The target is a uracil-DNA glycosylase-like domain-containing protein from Gammaproteobacteria: MNVLDEIRQCRICHDSLPLGANPTIQGNNNARILIAGQAPSKNVHLTNKPFNDASGVRLRSWLNVDEESFYNPNIFAIVPMAFCYPGKGKSGDLAPPSICAQTWREELLNYFNQIELTIVIGQYAQHYHFTNFISVTEQTKQWEILLPKMIALPHPSPRNRHWLQKNTWFERDVIPTLQTTTHKIITKIK

The starting binder was a nanobody (VHH): QVQLVESGGGLVQAGGSLRLSCAASGSGGRSFNMGWYRQAPGKQRDFLAVIWDGGDTKYADSVKGRFTISRDNAKNTAYLQMNSLKVEDTAVYYCAAAAAGFDTDIYWGQGTQVTVSS

Folding the sequences together gives this model.
């Protein structure tokens, strides 16, 4: 039994989560691209399919990948900071419970030992993966020096439209290079 | 703790050349992407060039053809050869490094002044 199988059976938070434990994670130890997300949305919880929501549509567009590639566990490891839907707050989903990363994340990242690109989405994953994290905007601006190994992205939620309107350099300058980097990795696998 | 020290800045006439160095210490044998940025008075810090761990390079359009980044892995040092300097190149120049792997932060030097006079 590998760490992914153990995570899928995790029930640590079951009694405290509004919809109970239903861990969502994708990948195997052949994966070359790791997506470090925040936590499952309600629709991801209900379908157990990572990024099966509007954020996923935008993310796949930013990567310029189809669903066949995105859901191929030999290409993409999809590993949110918390694997279970955390519930709703006043302005969106609640923060990922810290116990989830404390329990699983170190062993999980060691399991994915062939990663060529780590895509770190949003403040919670960026706070974990970058020791000098200040803000999503500042971290995203560092894309040139971080590639091809790492990149920080804003959350692809449709609710984040204002940020995209203020930061037009992101889709103009960052996304094309991210697409090229992603494509090079995928073509080496195929 | 990784520390970066820039050197080679100074005063130069327009059309001249300078070579900046960035020595990294405290790496523990780790590989880095290494890059150069600059910040002119009243402006944001701008990307200039990066040399990735595998040796590939990328340049900002504003310096392509005039600036060359290189590295000496044995010395953990990156270099920026700056030719055909213009008054507009006057800025504080910063070295940056990002470690390859999961331990990913960006380390910055304290900066070195480059002043290009006409």
């Amino acid at each position: 039994m590998n760490v992914l199988d153990e995570i899928r059976q995790c029930r640590i938070c079951h009694d405290s989560l509004p919809l109970g434990a239903n861990p969502t994670i994708q990948g195997n130890n052949n994966a070359r691209i790791l997506i470090a997300g925040q936590a499952p949305s309600k629709n991801v919880h209900l379908t157990n399919k990572p990024f099966n929501d509007a954020s996923g549509v935008r993310l796949r567009s930013w990567l310029n990948v189809d669903e066949e590639s995105f859901y191929n566990p030999n290409i993409f490891a999809i590993v949110p900071m918390a694997f279970c839907y955390p519930g709703k707050g006043k302005s969106g989903d609640l923060a990922p419970p810290s116990i989830c990363a404390q329990t699983w994340r170190e062993e999980l990242l060691n399991y994915f030992n062939q990663i060529e690109l780590t895509i770190v989405i949003g403040q919670y994953a960026q706070h974990y993966h970058f020791t000098n994290f200040i803000s999503v905007t500042e971290q995203t601006k560092q894309w040139e020096i971080l590639l091809p190994k790492m990149i920080a992205l804003p959350h692809p939620s449709p609710r984040n439209r204002h940020w995209l309107q203020k930061n037009t350099w992101f889709e103009r300058d960052v996304i094309p290079t991210l697409q090229t980097t992603t494509h090079k990795i995928i073509t080496k696998i195929k | 703790q990784v520390q970066l020290v820039e050197s080679g800045g100074g005063l130069v006439q327009a059309g001249g050349s300078l070579r900046l160095s960035c020595a990294a210490s405290g790496s523990g044998g780790r590989s880095f992407n290494m890059g150069w940025y600059r910040q002119a008075p009243g402006k944001q810090r701008d990307f200039l060039a990066v040399i990735w761990d595998g040796g590939d390079t990328k340049y900002a359009d504003s310096v392509k053809g005039r600036f060359t980044i290189s590295r000496d892995n044995a010395k953990n040092t990156a270099y920026l050869q700056m030719n055909s300097l213009k008054v507009e190149d006057t800025a504080v120049y910063y070295c940056a490094a990002a470690a390859a792997g999961f331990d990913t932060d960006i380390y910055w030097g304290q900066g070195t002044q480059v002043t290009v006079s006409s």

Residues are numbered sequentially along each chain, not by an antibody scheme. All structures and binding outcomes here are computational estimates, and none was measured.

The site centred on the target's helical residues E144, I145 and L146, the following loop from L147 to M150, and a second loop from F130 to N132. The binder's N33 (CDR1), V50 (CDR2), A98 and I106 (both CDR3) surrounded target I145, while CDR3 also reached both loops and target L109. Each mutant was compared with its parent, the best design at that point.

## Mutant 1: D103H

With D103H in CDR3, the nanobody was predicted to bind much more tightly. The aspartate had no stable partner, whereas histidine lay against target E106 and Y128, hydrogen-bonding to E106 and the Y128 backbone. Binder T104 also gained a backbone hydrogen bond with target T131. Replacing a negative charge near a glutamate with a ring that can donate hydrogen bonds probably explains the gain. This mutant became the parent.

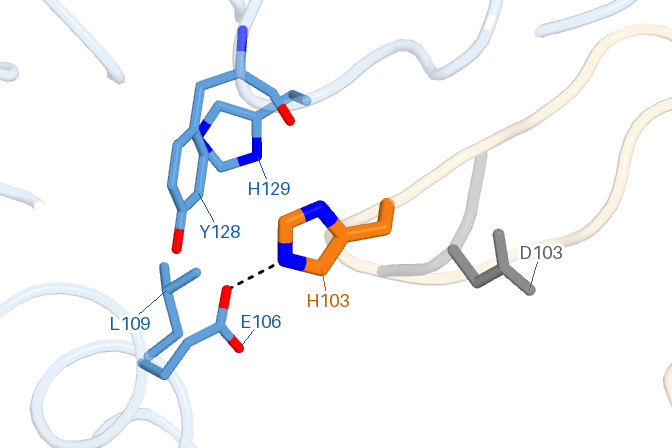
Binder mutation D103H, with the old side chain in gray, the new one in orange, and target E106, L109, Y128 and H129 in blue. Here and below, any dashes link polar atoms that lie close in one sampled model; the text follows the consensus of the predictions, so the two can differ.

## Mutant 2: V50I

V50I in CDR2 was predicted to weaken binding greatly and was discarded. Both side chains rested on target I145, so the extra carbon found no new partner, and binder K58 lost contact with target W143. The space may be too snug for isoleucine, though the contacts hardly explain so large an effect.

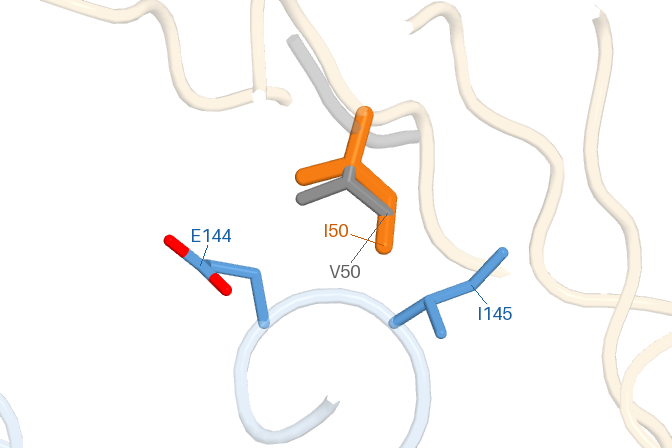
V50I beside target E144 and I145.

## Mutant 3: N33I

The modelled interaction got much weaker with N33I in CDR1. Isoleucine still touched target I145, but could not replace the asparagine's hydrogen bonds to the backbone of I145 and L147. Binder W52 and T104 lost hydrogen bonds too, and binder D53 lost its salt bridge with target K149. In this parent, the amide seemed to help align the wider interface.

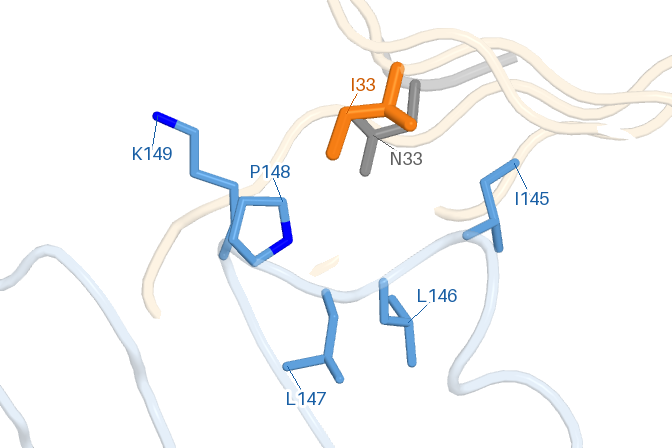
N33I with the target stretch from I145 to K149.

## Mutant 4: A100R

A100R in CDR3 was expected to hurt binding. Like alanine, arginine sat against target K149, but it brought a positive charge close to that lysine, making repulsion a likely cause. Binder F102 also parted from target L34 and I115. The parent stayed unchanged.

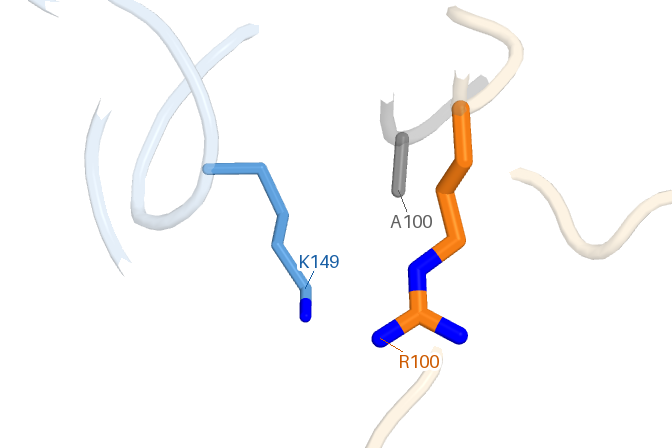
A100R next to target K149.

## Mutant 5: I106L

The CDR3 mutant I106L was predicted to bind more weakly. Leucine kept the contacts with target Q142 and I145 and added a backbone hydrogen bond to N132, but no longer reached L146. Binder W52 also lost its packing against target L147 and P148, as did K58 against W143. Since the two isomers are equal in size, isoleucine's branching probably fitted better, and it was retained.

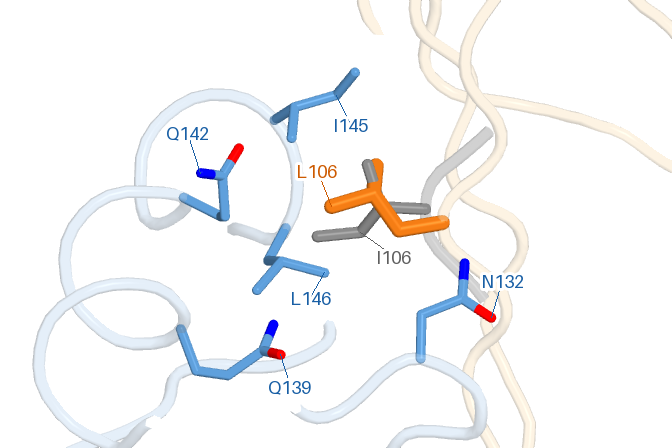
I106L among target N132, Q139, Q142, I145 and L146.

## Mutant 6: A98G, H103D and T104I

Together, A98G, H103D and T104I in CDR3 were predicted to weaken binding sharply. Glycine only grazed target I145, where alanine had packed. Aspartate gave up the histidine's hydrogen bonds to target E106 and Y128. Isoleucine lost the threonine's backbone pairing with target H129 and T131, along with its packing against F130 and M150. Reversing D103H probably contributed, but the three effects could not be separated, and the set was rejected.

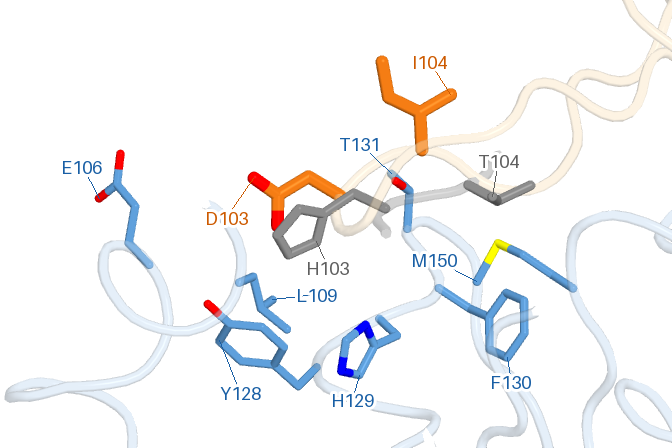
T104I and H103D with target E106, L109, Y128 to T131, and M150.

## Mutant 7: A100I

A100I was predicted to strengthen binding. Alanine had touched only target K149, while isoleucine also reached L146 and M150, suggesting that it covered a nonpolar patch without arginine's charge penalty. Binder Q44 gained a hydrogen bond to target K141, and binder F102 exchanged target L34 for N110. Binder N33 lost its bond to the target L147 backbone, and binder K58 left target W143. The new parent carried D103H and A100I.

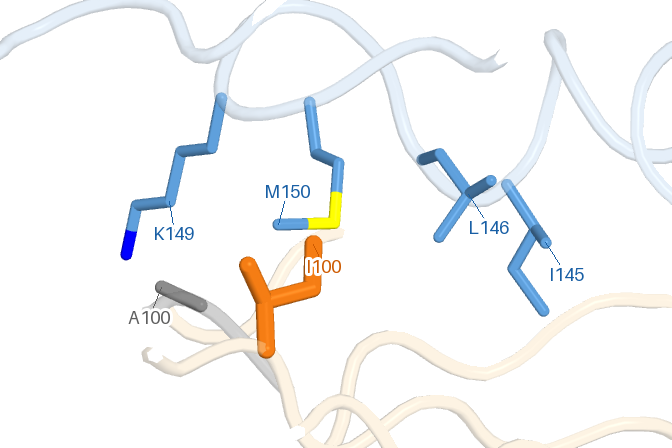
A100I with target I145, L146, K149 and M150.

## Mutant 8: T104Y

T104Y made the modelled interaction much weaker. Tyrosine preserved the backbone pairing with target H129 and T131 and touched K149 as well as F130 and M150. However, binder I100 lost target L146 and M150, and the salt bridge from binder D53 to K149 broke. The large ring apparently displaced useful neighbours, and threonine stayed.

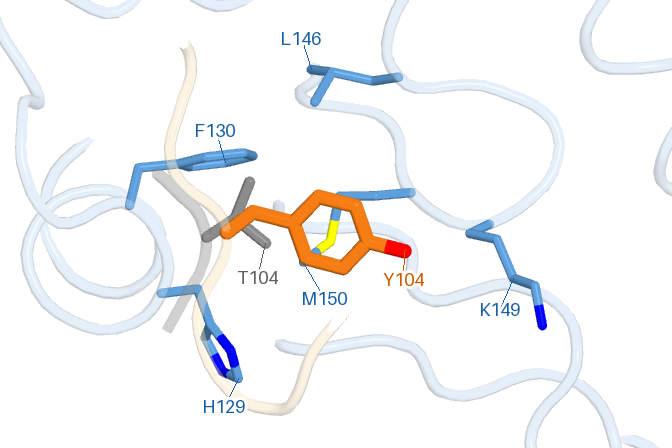
T104Y among target H129, F130, L146, K149 and M150.

## Mutant 9: G35Y, F102M and D105E

Combining G35Y in CDR1 with F102M and D105E in CDR3 was expected to hurt binding badly. Tyrosine leaned on target I145 and hydrogen-bonded to its backbone, while binder N33 lost its own bond there. Methionine kept target L109 but not N110, and glutamate touched target T131 without the aspartate's hydrogen bond. Despite new contacts around I145, the binder's framework residues Q44 and F47 separated from target K141 and E144. Crowding is plausible, but no single mutation could be blamed, and none was kept.

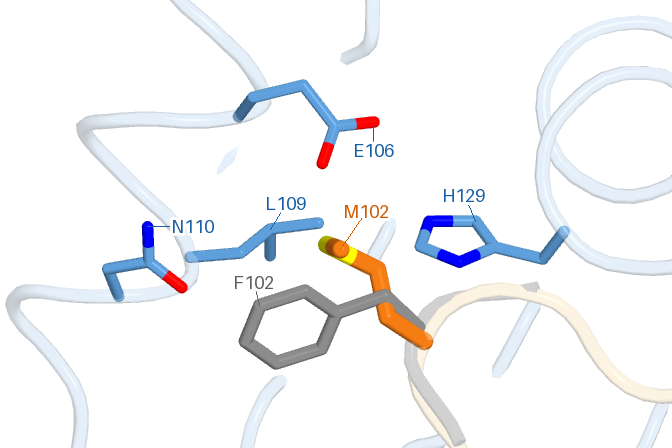
F102M near target E106, L109, N110 and H129.

## Mutant 10: A96G, I100L and F102L

With A96G, I100L and F102L, all in CDR3, the nanobody was predicted to bind more weakly. Position 96 hardly met the target either way. L100 kept target K149 but lost L146 and M150. L102 kept target L109 but lost N110 and the backbone hydrogen bond to H129. Reduced packing at either position could account for the result, and the parent was retained.

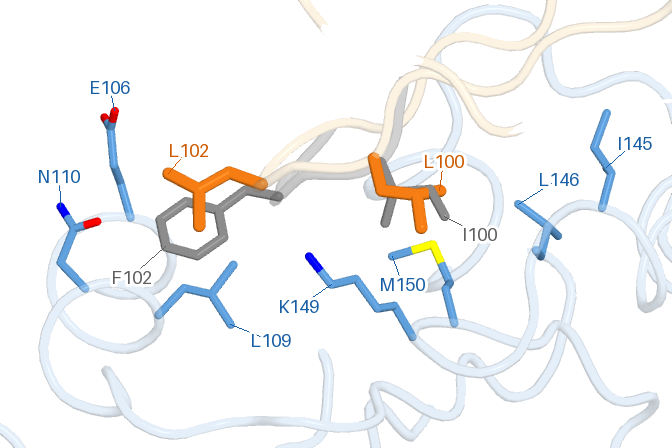
F102L and I100L with target E106, L109, N110, I145, L146, K149 and M150.

## Mutant 11: N33I

On the parent carrying A100I, N33I left predicted binding about the same and was not adopted. The hydrogen bond to the target I145 backbone disappeared, as did that from binder Q44 to target K141. This parent already lacked the bond from N33 to target L147, so there may have been less to lose than in mutant 3. A mutation's cost can depend on its background.

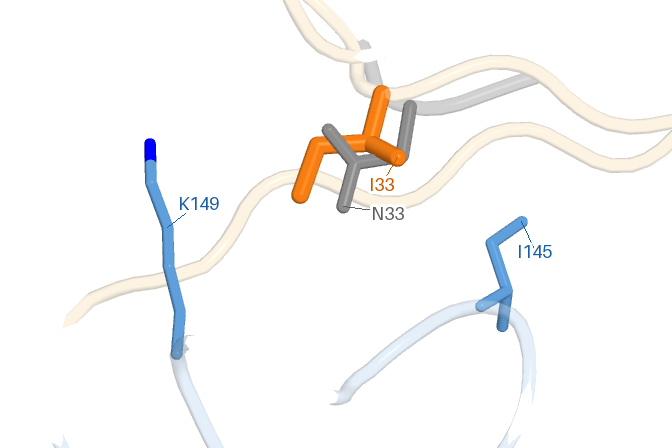
N33I beside target I145 and K149.

## Mutant 12: H103T

H103T was predicted to weaken binding. Threonine touched target H129 but lost the histidine's hydrogen bonds to E106 and the Y128 backbone, and its packing against Y128. This suggests that histidine, which was kept, offered useful reach and shape beyond the removal of a negative charge.

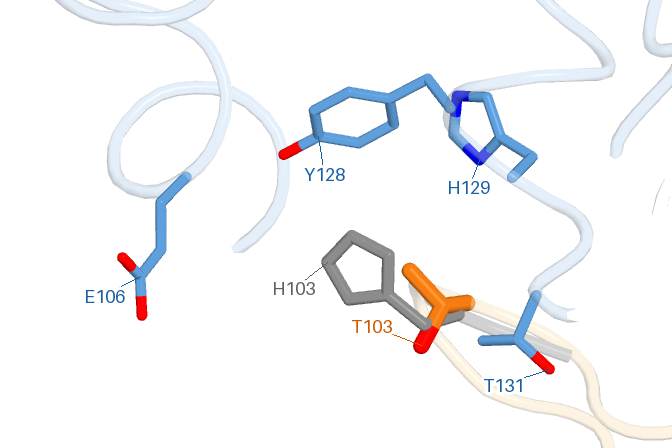
H103T with target E106, Y128, H129 and T131.

## Mutant 13: W52Y, K58L and D105R

The modelled interaction got stronger with W52Y and K58L in CDR2 plus D105R in CDR3. Tyrosine lay on target L147 and P148 as tryptophan had, but hydrogen-bonded to the backbone of E144 instead of L147. Leucine settled against target E144, whereas lysine had only brushed W143 and T177. Arginine traded a hydrogen bond to target T131 for packing against N132. Their separate contributions were unresolved, and all three passed into the new parent.

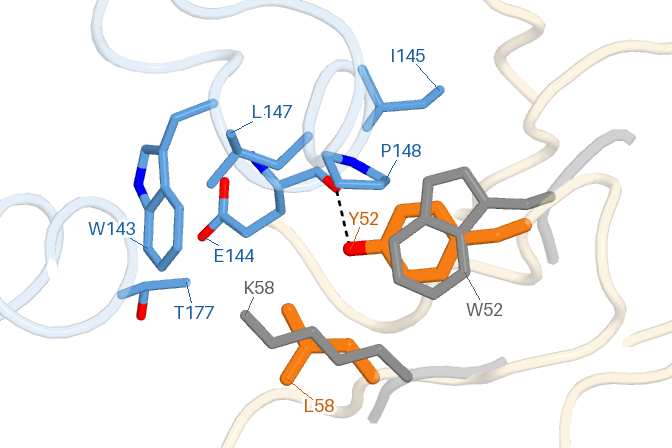
W52Y and K58L with target W143, E144, I145, L147, P148 and T177.

## Mutant 14: A98Y

The A98Y mutant was predicted to bind far more weakly and was dropped. Tyrosine met target L146 in place of I145, and binder Q44, D53 and L58 lost their respective contacts with target K141, K149 and E144. Such scattered losses suggest that a ring in a methyl-sized space shifted the whole binder.

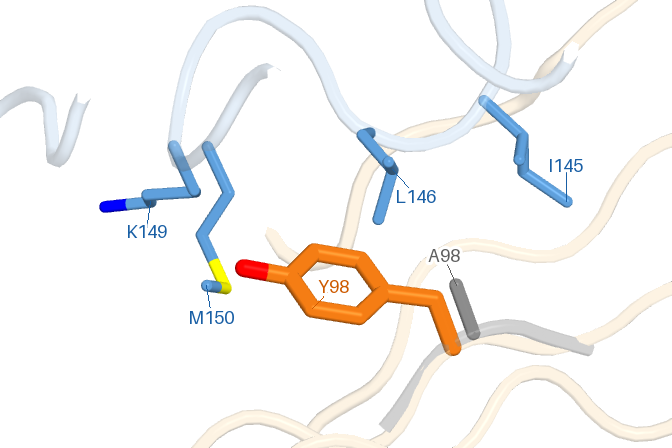
A98Y among target I145, L146, K149 and M150.

## Mutant 15: R105N

R105N was expected neither to help nor to hurt appreciably. Asparagine touched and hydrogen-bonded to target T131, replacing the arginine's contact with N132. A positive charge therefore seemed unnecessary here, though the parent kept R105.

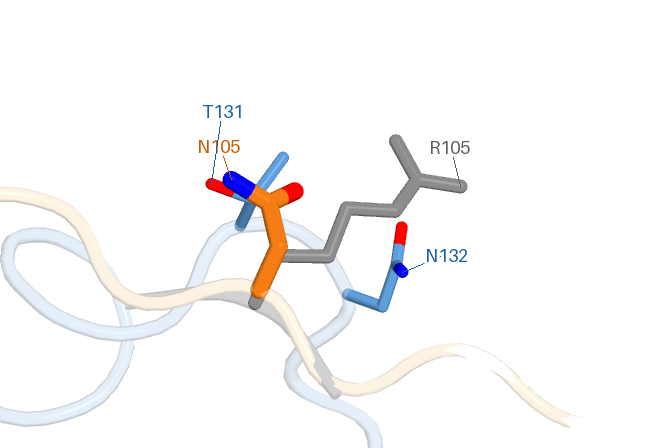
R105N beside target T131 and N132.

## What the predictions favor

The best design carried W52Y, K58L, A100I, D103H and D105R, and was predicted to bind much more tightly than the start, with a confidently modelled interface: QVQLVESGGGLVQAGGSLRLSCAASGSGGRSFNMGWYRQAPGKQRDFLAVIYDGGDTLYADSVKGRFTISRDNAKNTAYLQMNSLKVEDTAVYYCAAAAIGFHTRIYWGQGTQVTVSS

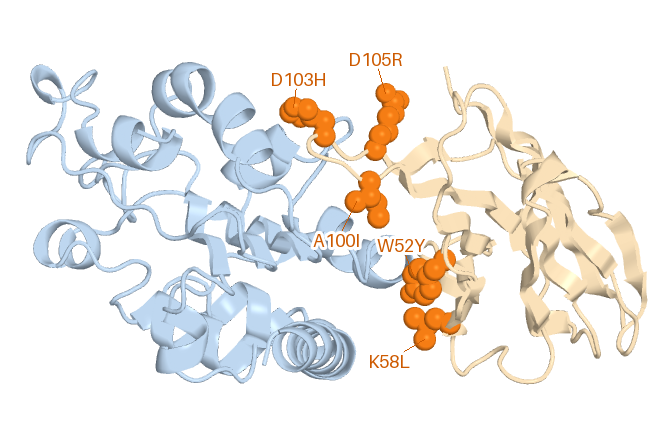
The whole final complex, with the target pale blue, the binder pale orange and the side chains that differ from the start as orange spheres.

The clearest predicted preferences are for histidine at binder position 103, against target Y128, and isoleucine at 100, across target L146, K149 and M150. The histidine's hydrogen bond to the Y128 backbone persisted in the best design, while its bond to target E106 did not.

The predictions also favor keeping the binder's compact V50 and A98 against target I145, I106 against L146, and T104 paired with the backbone of H129 and T131. An aromatic ring at binder position 52, leucine at 58 and phenylalanine at 102 are supported only by combined mutations. Position 105 accepts arginine or asparagine, and asparagine is the safer choice at 33.

The changes to avoid, by these predictions, are positive charge at binder position 100, aspartate or threonine at 103, leucine at 106, and extra bulk at 50, 98 or 104, where larger side chains came with lost contacts elsewhere.